# A minibinder interface with a Filimonas lipocalin-like protein

## The starting interface

The starting design was a 77-residue minibinder with three helices and three strands, modelled against a lipocalin-like domain-containing protein from Filimonas.

Starting design: QLDFAETQEALEAIHDYLEKRKKYDNVFFRIEEEDGKQYVYISIDGVIVLEFELEELLEEYEELGGDIDKLMEKLLQ

Target: MSVKKRLFTWMGIAAMGSFAFYACSKEEETTNGLEVYSQSVLGRWNVVYQGQFNNTDTTRDTIVGTDADFMDFGKNDTVMSNTILFGEDTSPFTILNVQRFLIGADTVHNASLVSGMLNLYIRQPLTDSTYTQWWVDLKKAD

In silico complex, binder last:
Amino acid sequence: MSVKKRLFTWMGIAAMGSFAFYACSKEEETTNGLEVYSQSVLGRWNVVYQGQFNNTDTTRDTIVGTDADFMDFGKNDTVMSNTILFGEDTSPFTILNVQRFLIGADTVHNASLVSGMLNLYIRQPLTDSTYTQWWVDLKKAD
Amino acid sequence: QLDFAETQEALEAIHDYLEKRKKYDNVFFRIEEEDGKQYVYISIDGVIVLEFELEELLEEYEELGGDIDKLMEKLLQ
């Protein structure tokens, strides 16, 4: 029996405070990647799952998306949406980097964009070690 | 070392493995930063099932020469 369990098997979910990365960075190498990323975000996305999570609760309430649930990132820098994040909303948006969007006045965490699957969330700290998080799992429409 | 293109290649390979070989649906990735380190969380059907430090994941993927089978064998064990 092999017992070479790897360093990747540890299960730690670090408590996340309001931790913002505001470094001035050189954008030259990441600019090409950000442009490709930004183009991949444009368009209509269907909500597959969405929900609310509190890190003190091991139970998750997952809501299956319906035909009414979507996000549509327009070329006019306006996102139209109907999601748990904002309800029915139309707001300007800016993609700051591959991890952060501004939508209206809110900072939205861009968790990933992989193979036409996009995860977004908003985290609201409650205490130094607890938070509530609203999230959506989006699948690219056409 | 953590440029966007290299990260995308590794995550796309992981996504394809989970979706096409393991037949999971709704595979999503979440990258979160804490104390200057980036962590990758992988969810399946809305449930986080795996987490790794991104730099370590990319180093292992490179050391394995992009062999997704060997990488996933390590990640799932």

The binder met the target mainly through helix 1 and strand 1. On the helix, F4 rested against target V98, Q8 hydrogen-bonded to the backbone of target L113, and L11, E12 and H15 gathered around target V114 and S115. On the strand, F28 lay against target M117, D137 and L138, F29 made a backbone hydrogen bond to target S112, and E32 formed a salt bridge with target R123. Binder N26, in the connecting loop, reached target V48 and Y49.

All structures and outcomes here came from computational prediction, and none was measured in an experiment. Each candidate was made by mutating the current lead, initially the starting design, and was ranked against it.

## The binder's strands and their surroundings

Candidate 1 combined Y39→F with K74→R and ranked about level with the start. Neither position 39 in strand 2 nor position 74 in helix 3 held a persistent contact with the target, before or after. Although the pose shifted, these conservative mutations apparently offered the target nothing new, and they were not kept.

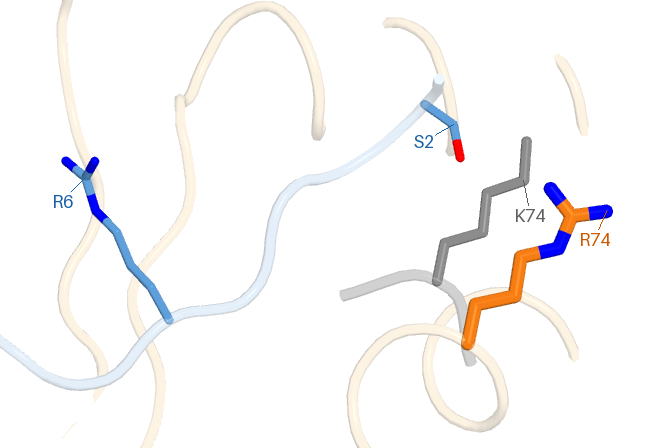
Binder K74→R with target S2 and R6; close-ups show the old side chain in gray, the new one in orange and target residues in blue. Only one of the repeated predictions is pictured each time, with dashes for its possible hydrogen bonds; the text goes by what most predictions agree on, which may be fewer bonds.

R30→I, E34→L and Q77→M, together in candidate 2, were predicted to be harmless but brought no gain. Binder R30 had lain against target N119 and Y121, close to the like charge of target R60. Isoleucine removed that charge but touched target A111 instead, while binder L34 gave up the contact with target M16. The C-terminal residue stayed unengaged. Relief of repulsion may have been offset by lost packing, and the starting design remained the current lead.

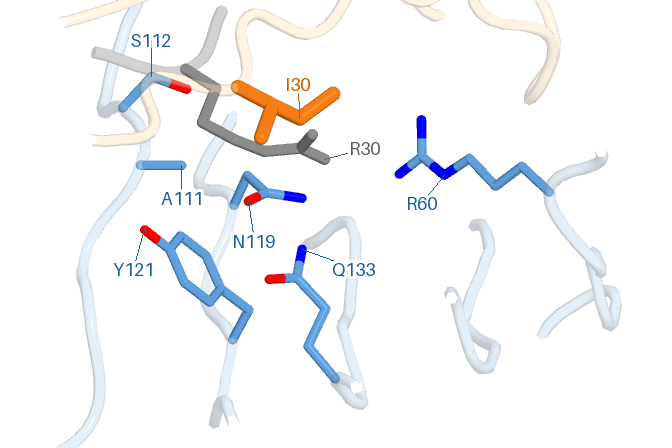
Binder R30→I with target R60, A111, N119 and Y121.

Candidate 3 carried S43→K and E56→Y and ranked far higher. The strand 2 serine had made no lasting contact, whereas the longer, positively charged lysine formed a salt bridge with target D137. The pose adjusted, and binder D45 settled against target Y49. Position 56 in helix 2 remained off the interface, so the salt bridge was the likelier cause, although neither mutation was tested alone. Both were carried forward in the new lead.

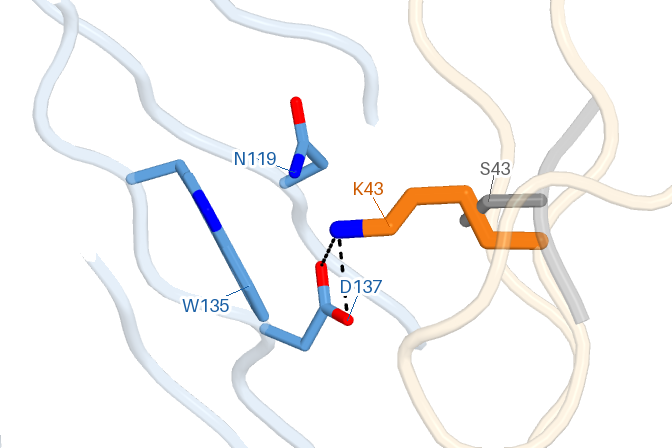
Binder S43→K with target N119, W135 and D137.

The strand 1 pair F28→A and F29→Y made candidate 4, which ranked far below the current lead. Binder F28 had nestled among target V48, M117, L118, D137 and L138, while F29 leaned on target V114 and bonded through its backbone to target S112. The mutant could not be placed reliably. Alanine would leave most of the F28 site empty, a plausible cost, but the added hydroxyl at position 29 may also have mattered.

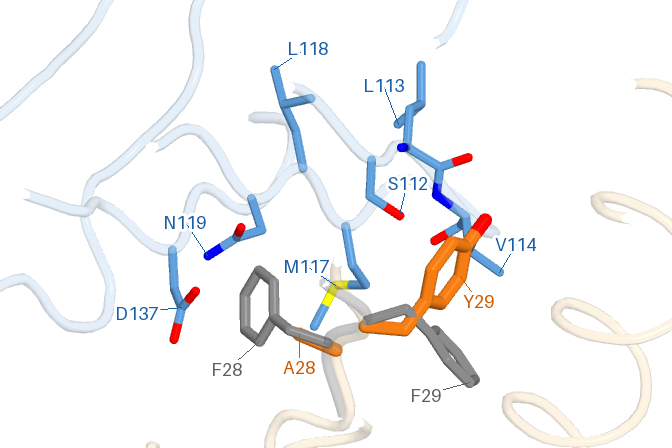
Binder F28→A and F29→Y, laid onto the earlier design's pose, with target S112, V114, M117, L118 and D137.

In candidate 5, F28→L, R30→F and I31→K were predicted to be very harmful. Binder L28 kept target M117 and D137 and picked up N119, but lost V48, L118 and L138. Binder F30 only grazed target S112 and N119, and K31 lost the isoleucine's faint contacts. Strand 1 seemed to fit less closely overall, though no single mutation could be blamed.

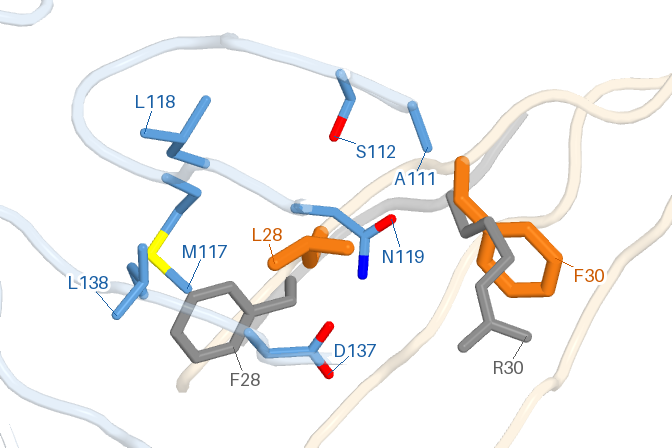
Binder F28→L and R30→F with target S112, M117, N119 and D137.

## Helix 1, the strands and the loop after strand 2

Candidate 6 introduced F4→Y, E60→L and E62→Q and ranked much lower. In the current lead, binder F4 touched target Y37 and V98. The tyrosine retained only V98 in a shifted pose, while binder E12 gained contact with target V114. The two helix 2 mutations removed negative charges at positions that did not engage the target. These modest contact changes did not explain so large a drop.

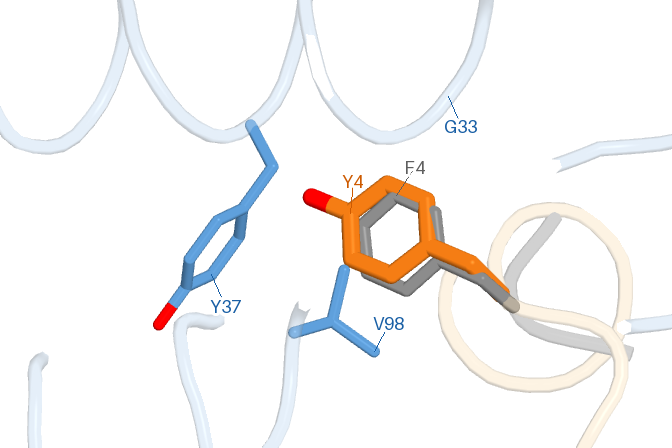
Binder F4→Y with target G33, Y37 and V98, the old binder laid onto the new pose.

With F4→S, R30→E and V47→I, candidate 7 ranked far lower. The small, polar serine lost the ring's contacts with target Y37 and V98. Binder E30 traded target N119 and Y121 for A111, with no salt bridge to target R60. Binder Q38 also lost its hydrogen bond to target Q99, while position 47 stayed out of contact. Lost packing on both helix and strand probably contributed.

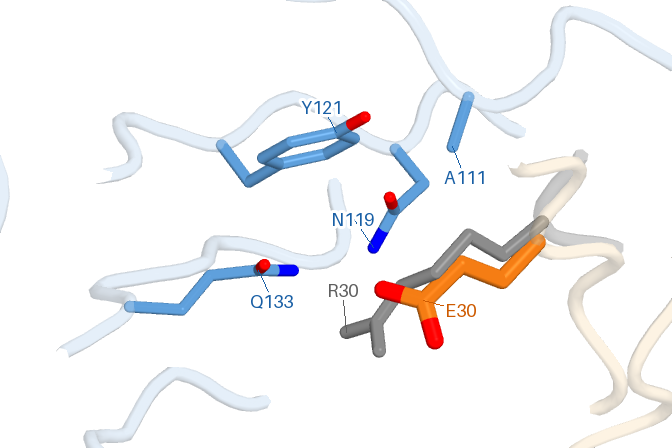
Binder R30→E with target A111, N119, Y121 and Q133, the old binder laid onto the new pose.

Candidate 8 (F29→L, G46→L and V47→I) was predicted to be strongly harmful, and its placement was too uncertain to assign contacts. Leucine at position 29 removed the ring that had covered target V114. Binder G46 had skimmed target Y49, T62, W135 and D137, so a bulky side chain there may have crowded the target or strained a loop suited to glycine.

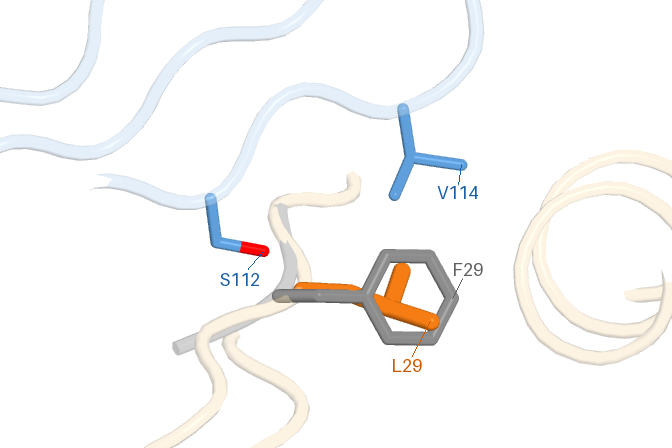
Binder F29→L, laid onto the earlier design's pose, with target S112 and V114.

The helix 1 mutations E12→L and H15→Y left candidate 9 ranked far lower. Binder H15 had rested on target S115, and E12 had only brushed target V114 and S115. No dependable pose emerged for the mutant. A more hydrophobic, bulkier helix face may have suited the small polar serine poorly, but the earlier contacts were too light to establish a cause.

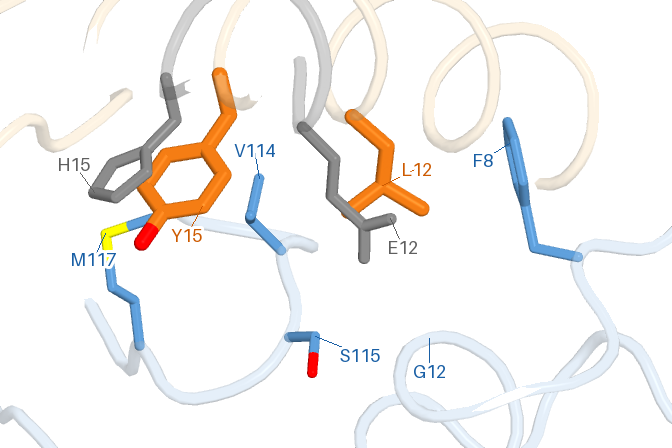
Binder H15→Y and E12→L with target V114, S115 and M117.

Candidate 10 paired F4→L with Q38→N, a combination predicted to be very harmful. Its position on the target was unresolved. Leucine preserved hydrophobicity but lacked the flat ring that had met target Y37 and V98. Asparagine preserved the amide that had bonded to target Q99, but on a side chain one carbon shorter. Shape and reach may therefore have mattered more than chemical class.

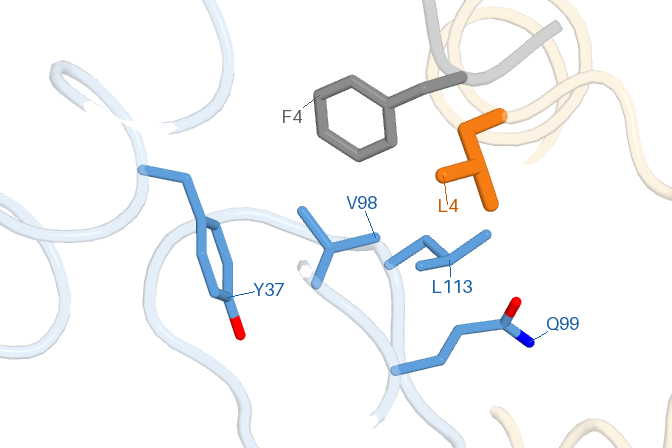
Binder F4→L with target Y37, V98, Q99 and L113.

In the loop after strand 2, candidate 11 carried D45→F and G46→M and ranked much lower. Binder D45 had both hydrogen-bonded to and lain against target Y49, and a phenylalanine side chain could not supply such a bond. As in candidate 8, enlarging G46 coincided with the loss of a reliable pose, suggesting little tolerance for bulk there. Candidate 3 remained the current lead.

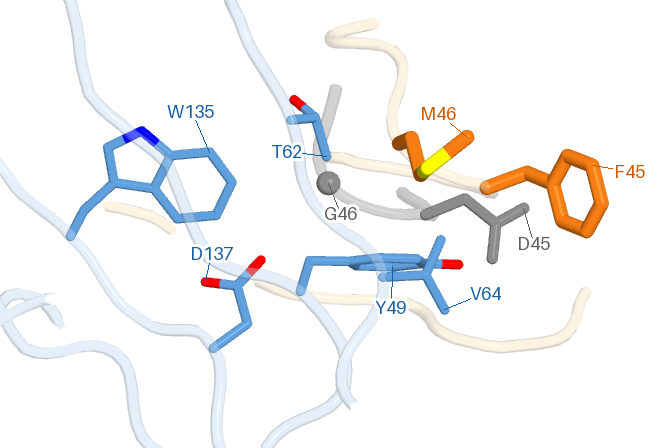
Binder G46→M and D45→F with target Y49, T62, W135 and D137.

## The N-terminal region and the strands

Candidate 12 combined L2→Y, F4→Y and R30→Q, which were predicted to be very helpful. Binder L2 had been unengaged, but Y2 lay against target V98 and Q99, and Y4 retained target Y37 and V98. Binder Q30 kept the arginine's packing with target N119 and Y121 and added hydrogen bonds to target N119 and Q133. A neutral amide, able both to donate and to accept, appeared well matched to these target amides.

As the pose adjusted, binder I31 closed onto target S112, binder E32 bonded to target Q133, and binder K43 met target W135. Credit could not be divided among the mutations. Since F4→Y had also appeared in the low-ranking candidate 6, it was evidently tolerable here but no guarantee of improvement. All three mutations were carried forward.

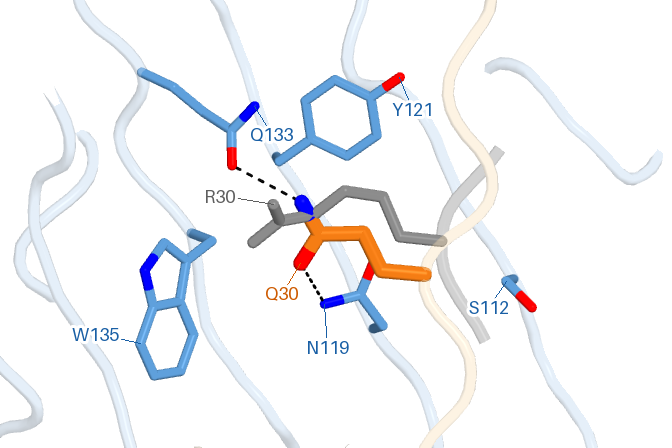
Binder R30→Q with target N119, Y121, Q133 and W135.

L50→A and E55→D, in candidate 13, were predicted to be harmless, with no advantage over the new lead. The pose moved, but neither the strand 3 position nor the helix 2 position consistently touched the target in either form. The mutations were not retained.

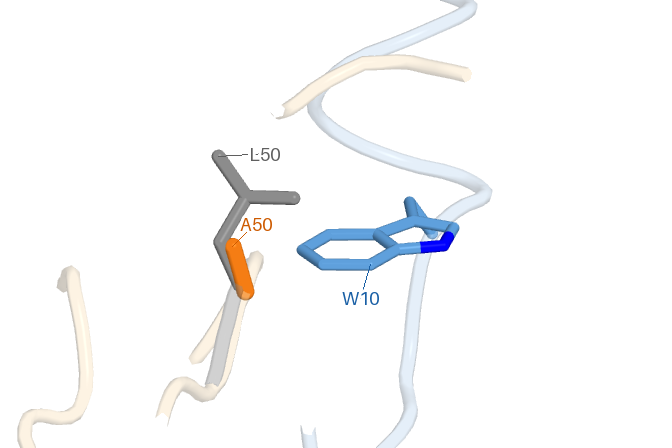
Binder L50→A with target W10, the old binder laid onto the new pose.

Candidate 14 carried E32→L, Q38→Y and K43→Y and ranked far lower. Binder L32 still touched target Y121 but lost the salt bridge to target R123 and the hydrogen bond to target Q133. Binder Y43 left target D137 and W135 for R60, and binder Y38 reached target M16. Elsewhere, binder Q30 shifted its packing from target N119 and Y121 to A111, and binder F28 lost target L118. New helix 1 contacts with target V114 and S115 did not compensate, suggesting that the charge pairs had helped to hold the strands in place.

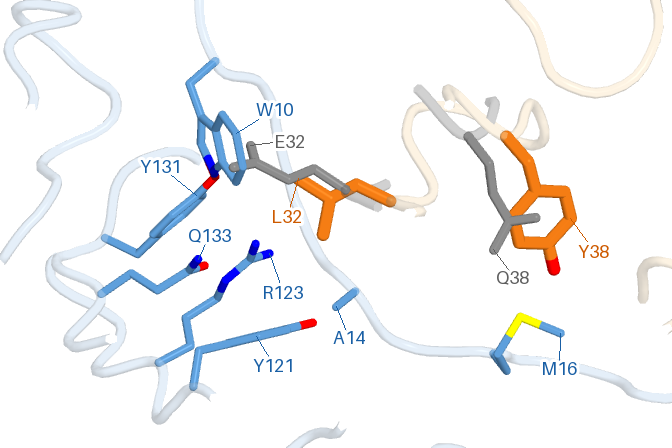
Binder E32→L and Q38→Y with target M16, Y121, R123 and Q133.

For candidate 15, Y4→I and H15→T were predicted to be strongly harmful. Binder I4 kept target V98 but lost Y37, and binder T15 left target S115, making only glancing contact with V114. The losses spread, as binder F28, K43 and D45 ceased to pack against target L118, W135 and Y49, respectively. The smaller, β-branched side chains, which tend to suit helices poorly, may have reseated the whole binder.

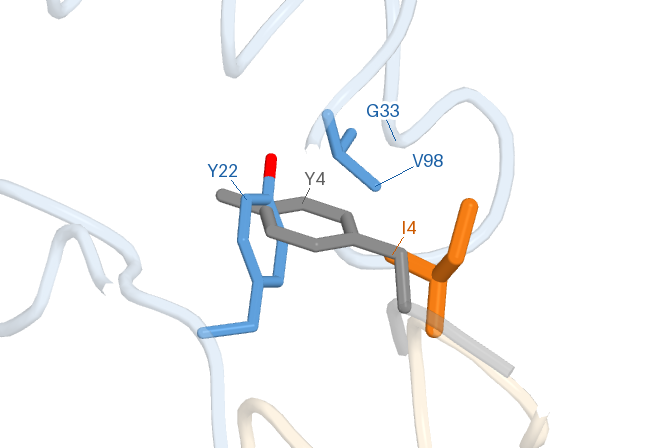
Binder Y4→I with target Y22, G33 and V98, the old binder laid onto the new pose.

## The helices and strand 3

Candidate 16, with Y17→W and E55→D, ranked about the same as the current lead and was not adopted. Neither helical position engaged the target before or after mutation. Binder N26 lost its contact with target V48, apparently at little cost.

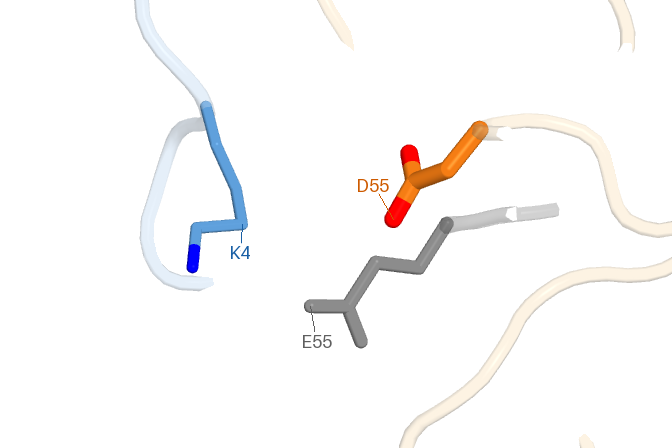
Binder E55→D with target K4.

A5→E and E55→D were predicted to be harmless in candidate 17. Position 5 in helix 1, previously free of contacts, now placed a negative charge near target E29, while binder D55 remained unengaged. Any repulsion seemed too weak or too easily avoided to affect the ranking, and the lead was unchanged.

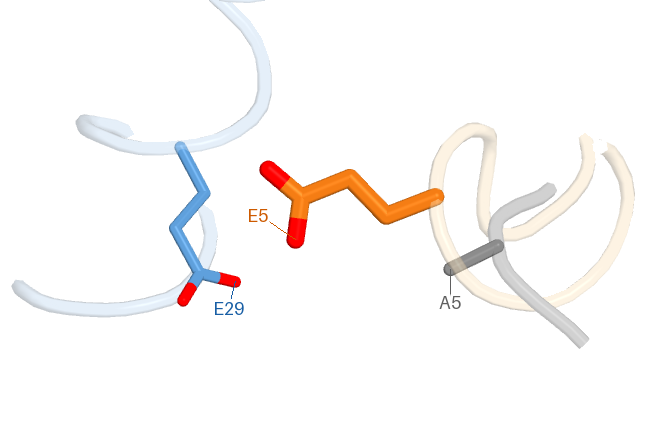
Binder A5→E with target E29.

Candidate 18 joined Y17→W to F52→V and ranked neither appreciably higher nor lower. Both positions, in helix 1 and strand 3, stayed clear of the target. The contact between binder N26 and target V48 again disappeared, supporting the inference that it was dispensable. Neither mutation was kept.

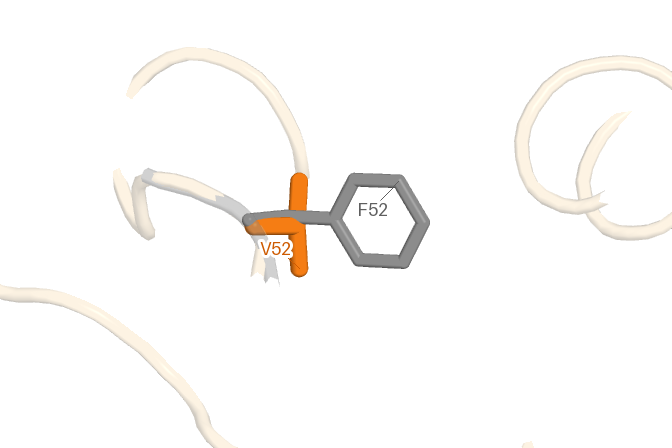
Binder F52→V, with no target residue close enough to be drawn.

With Q1→S and L50→A, candidate 19 ranked roughly level with the current lead and did not replace it. The N-terminal residue made no lasting contact in either form, and binder A50 merely brushed target W10 in a shifted pose, seemingly too little to matter.

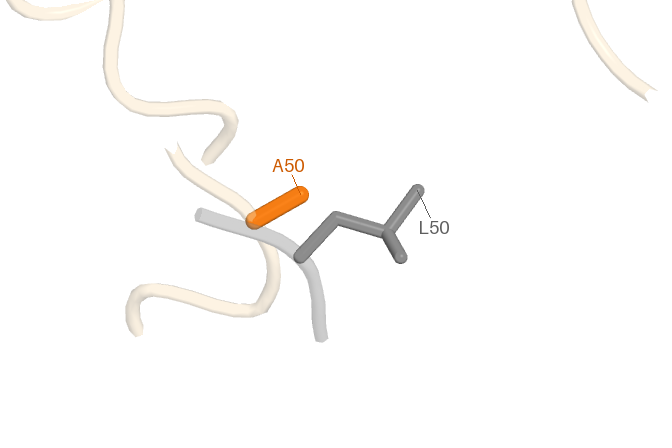
Binder L50→A, with no target residue near enough to be shown.

## The interface as a whole

The best design was candidate 12, which ranked far higher than the start and had a confidently predicted interface. It carried L2→Y, F4→Y, R30→Q, S43→K and E56→Y.

Final design: QYDYAETQEALEAIHDYLEKRKKYDNVFFQIEEEDGKQYVYIKIDGVIVLEFELEYLLEEYEELGGDIDKLMEKLLQ

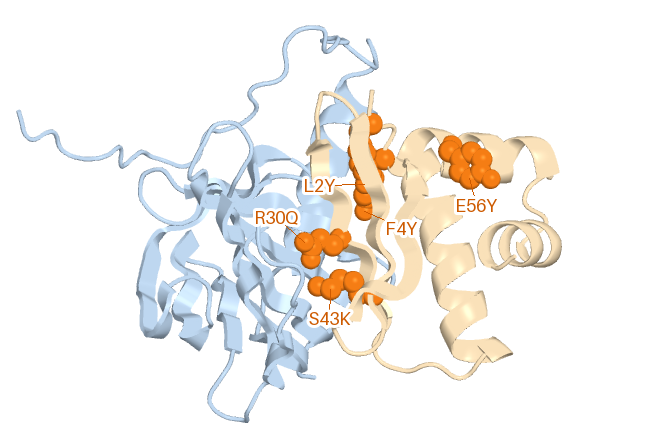
The whole final complex, with the target in pale blue, the binder in pale orange and side chains that differ from the start as orange spheres.

Because mutations always came in groups, the preferences of individual positions remained inferences. The predictions favored an interface centered on binder strand 1: a large aromatic ring at position 28 against target V48, M117, L118 and L138, backbone hydrogen bonds from positions 29 and 31 to target S112 and Y121, and a neutral amide at position 30 for target N119 and Q133. Complementary charges flanked this region, with binder E32 facing target R123, E33 facing target R100, and K43 facing target D137.

At the N-terminal end, the predictions favored aromatic residues at binder positions 2 and 4 over target Y37, V98 and Q99, with binder Q8, L11 and H15 retained along target L113 to S115. In the loop after strand 2, they favored a polar D45 for target Y49 and a compact G46, whose backbone bonded to target T62. Candidates confined to positions without target contacts changed little. The changes to avoid, as judged by the predictions, were removing the ring at position 4 or 28, replacing H15, adding bulk at positions 45 and 46, and exchanging the charged residues at 32 and 43 for uncharged ones.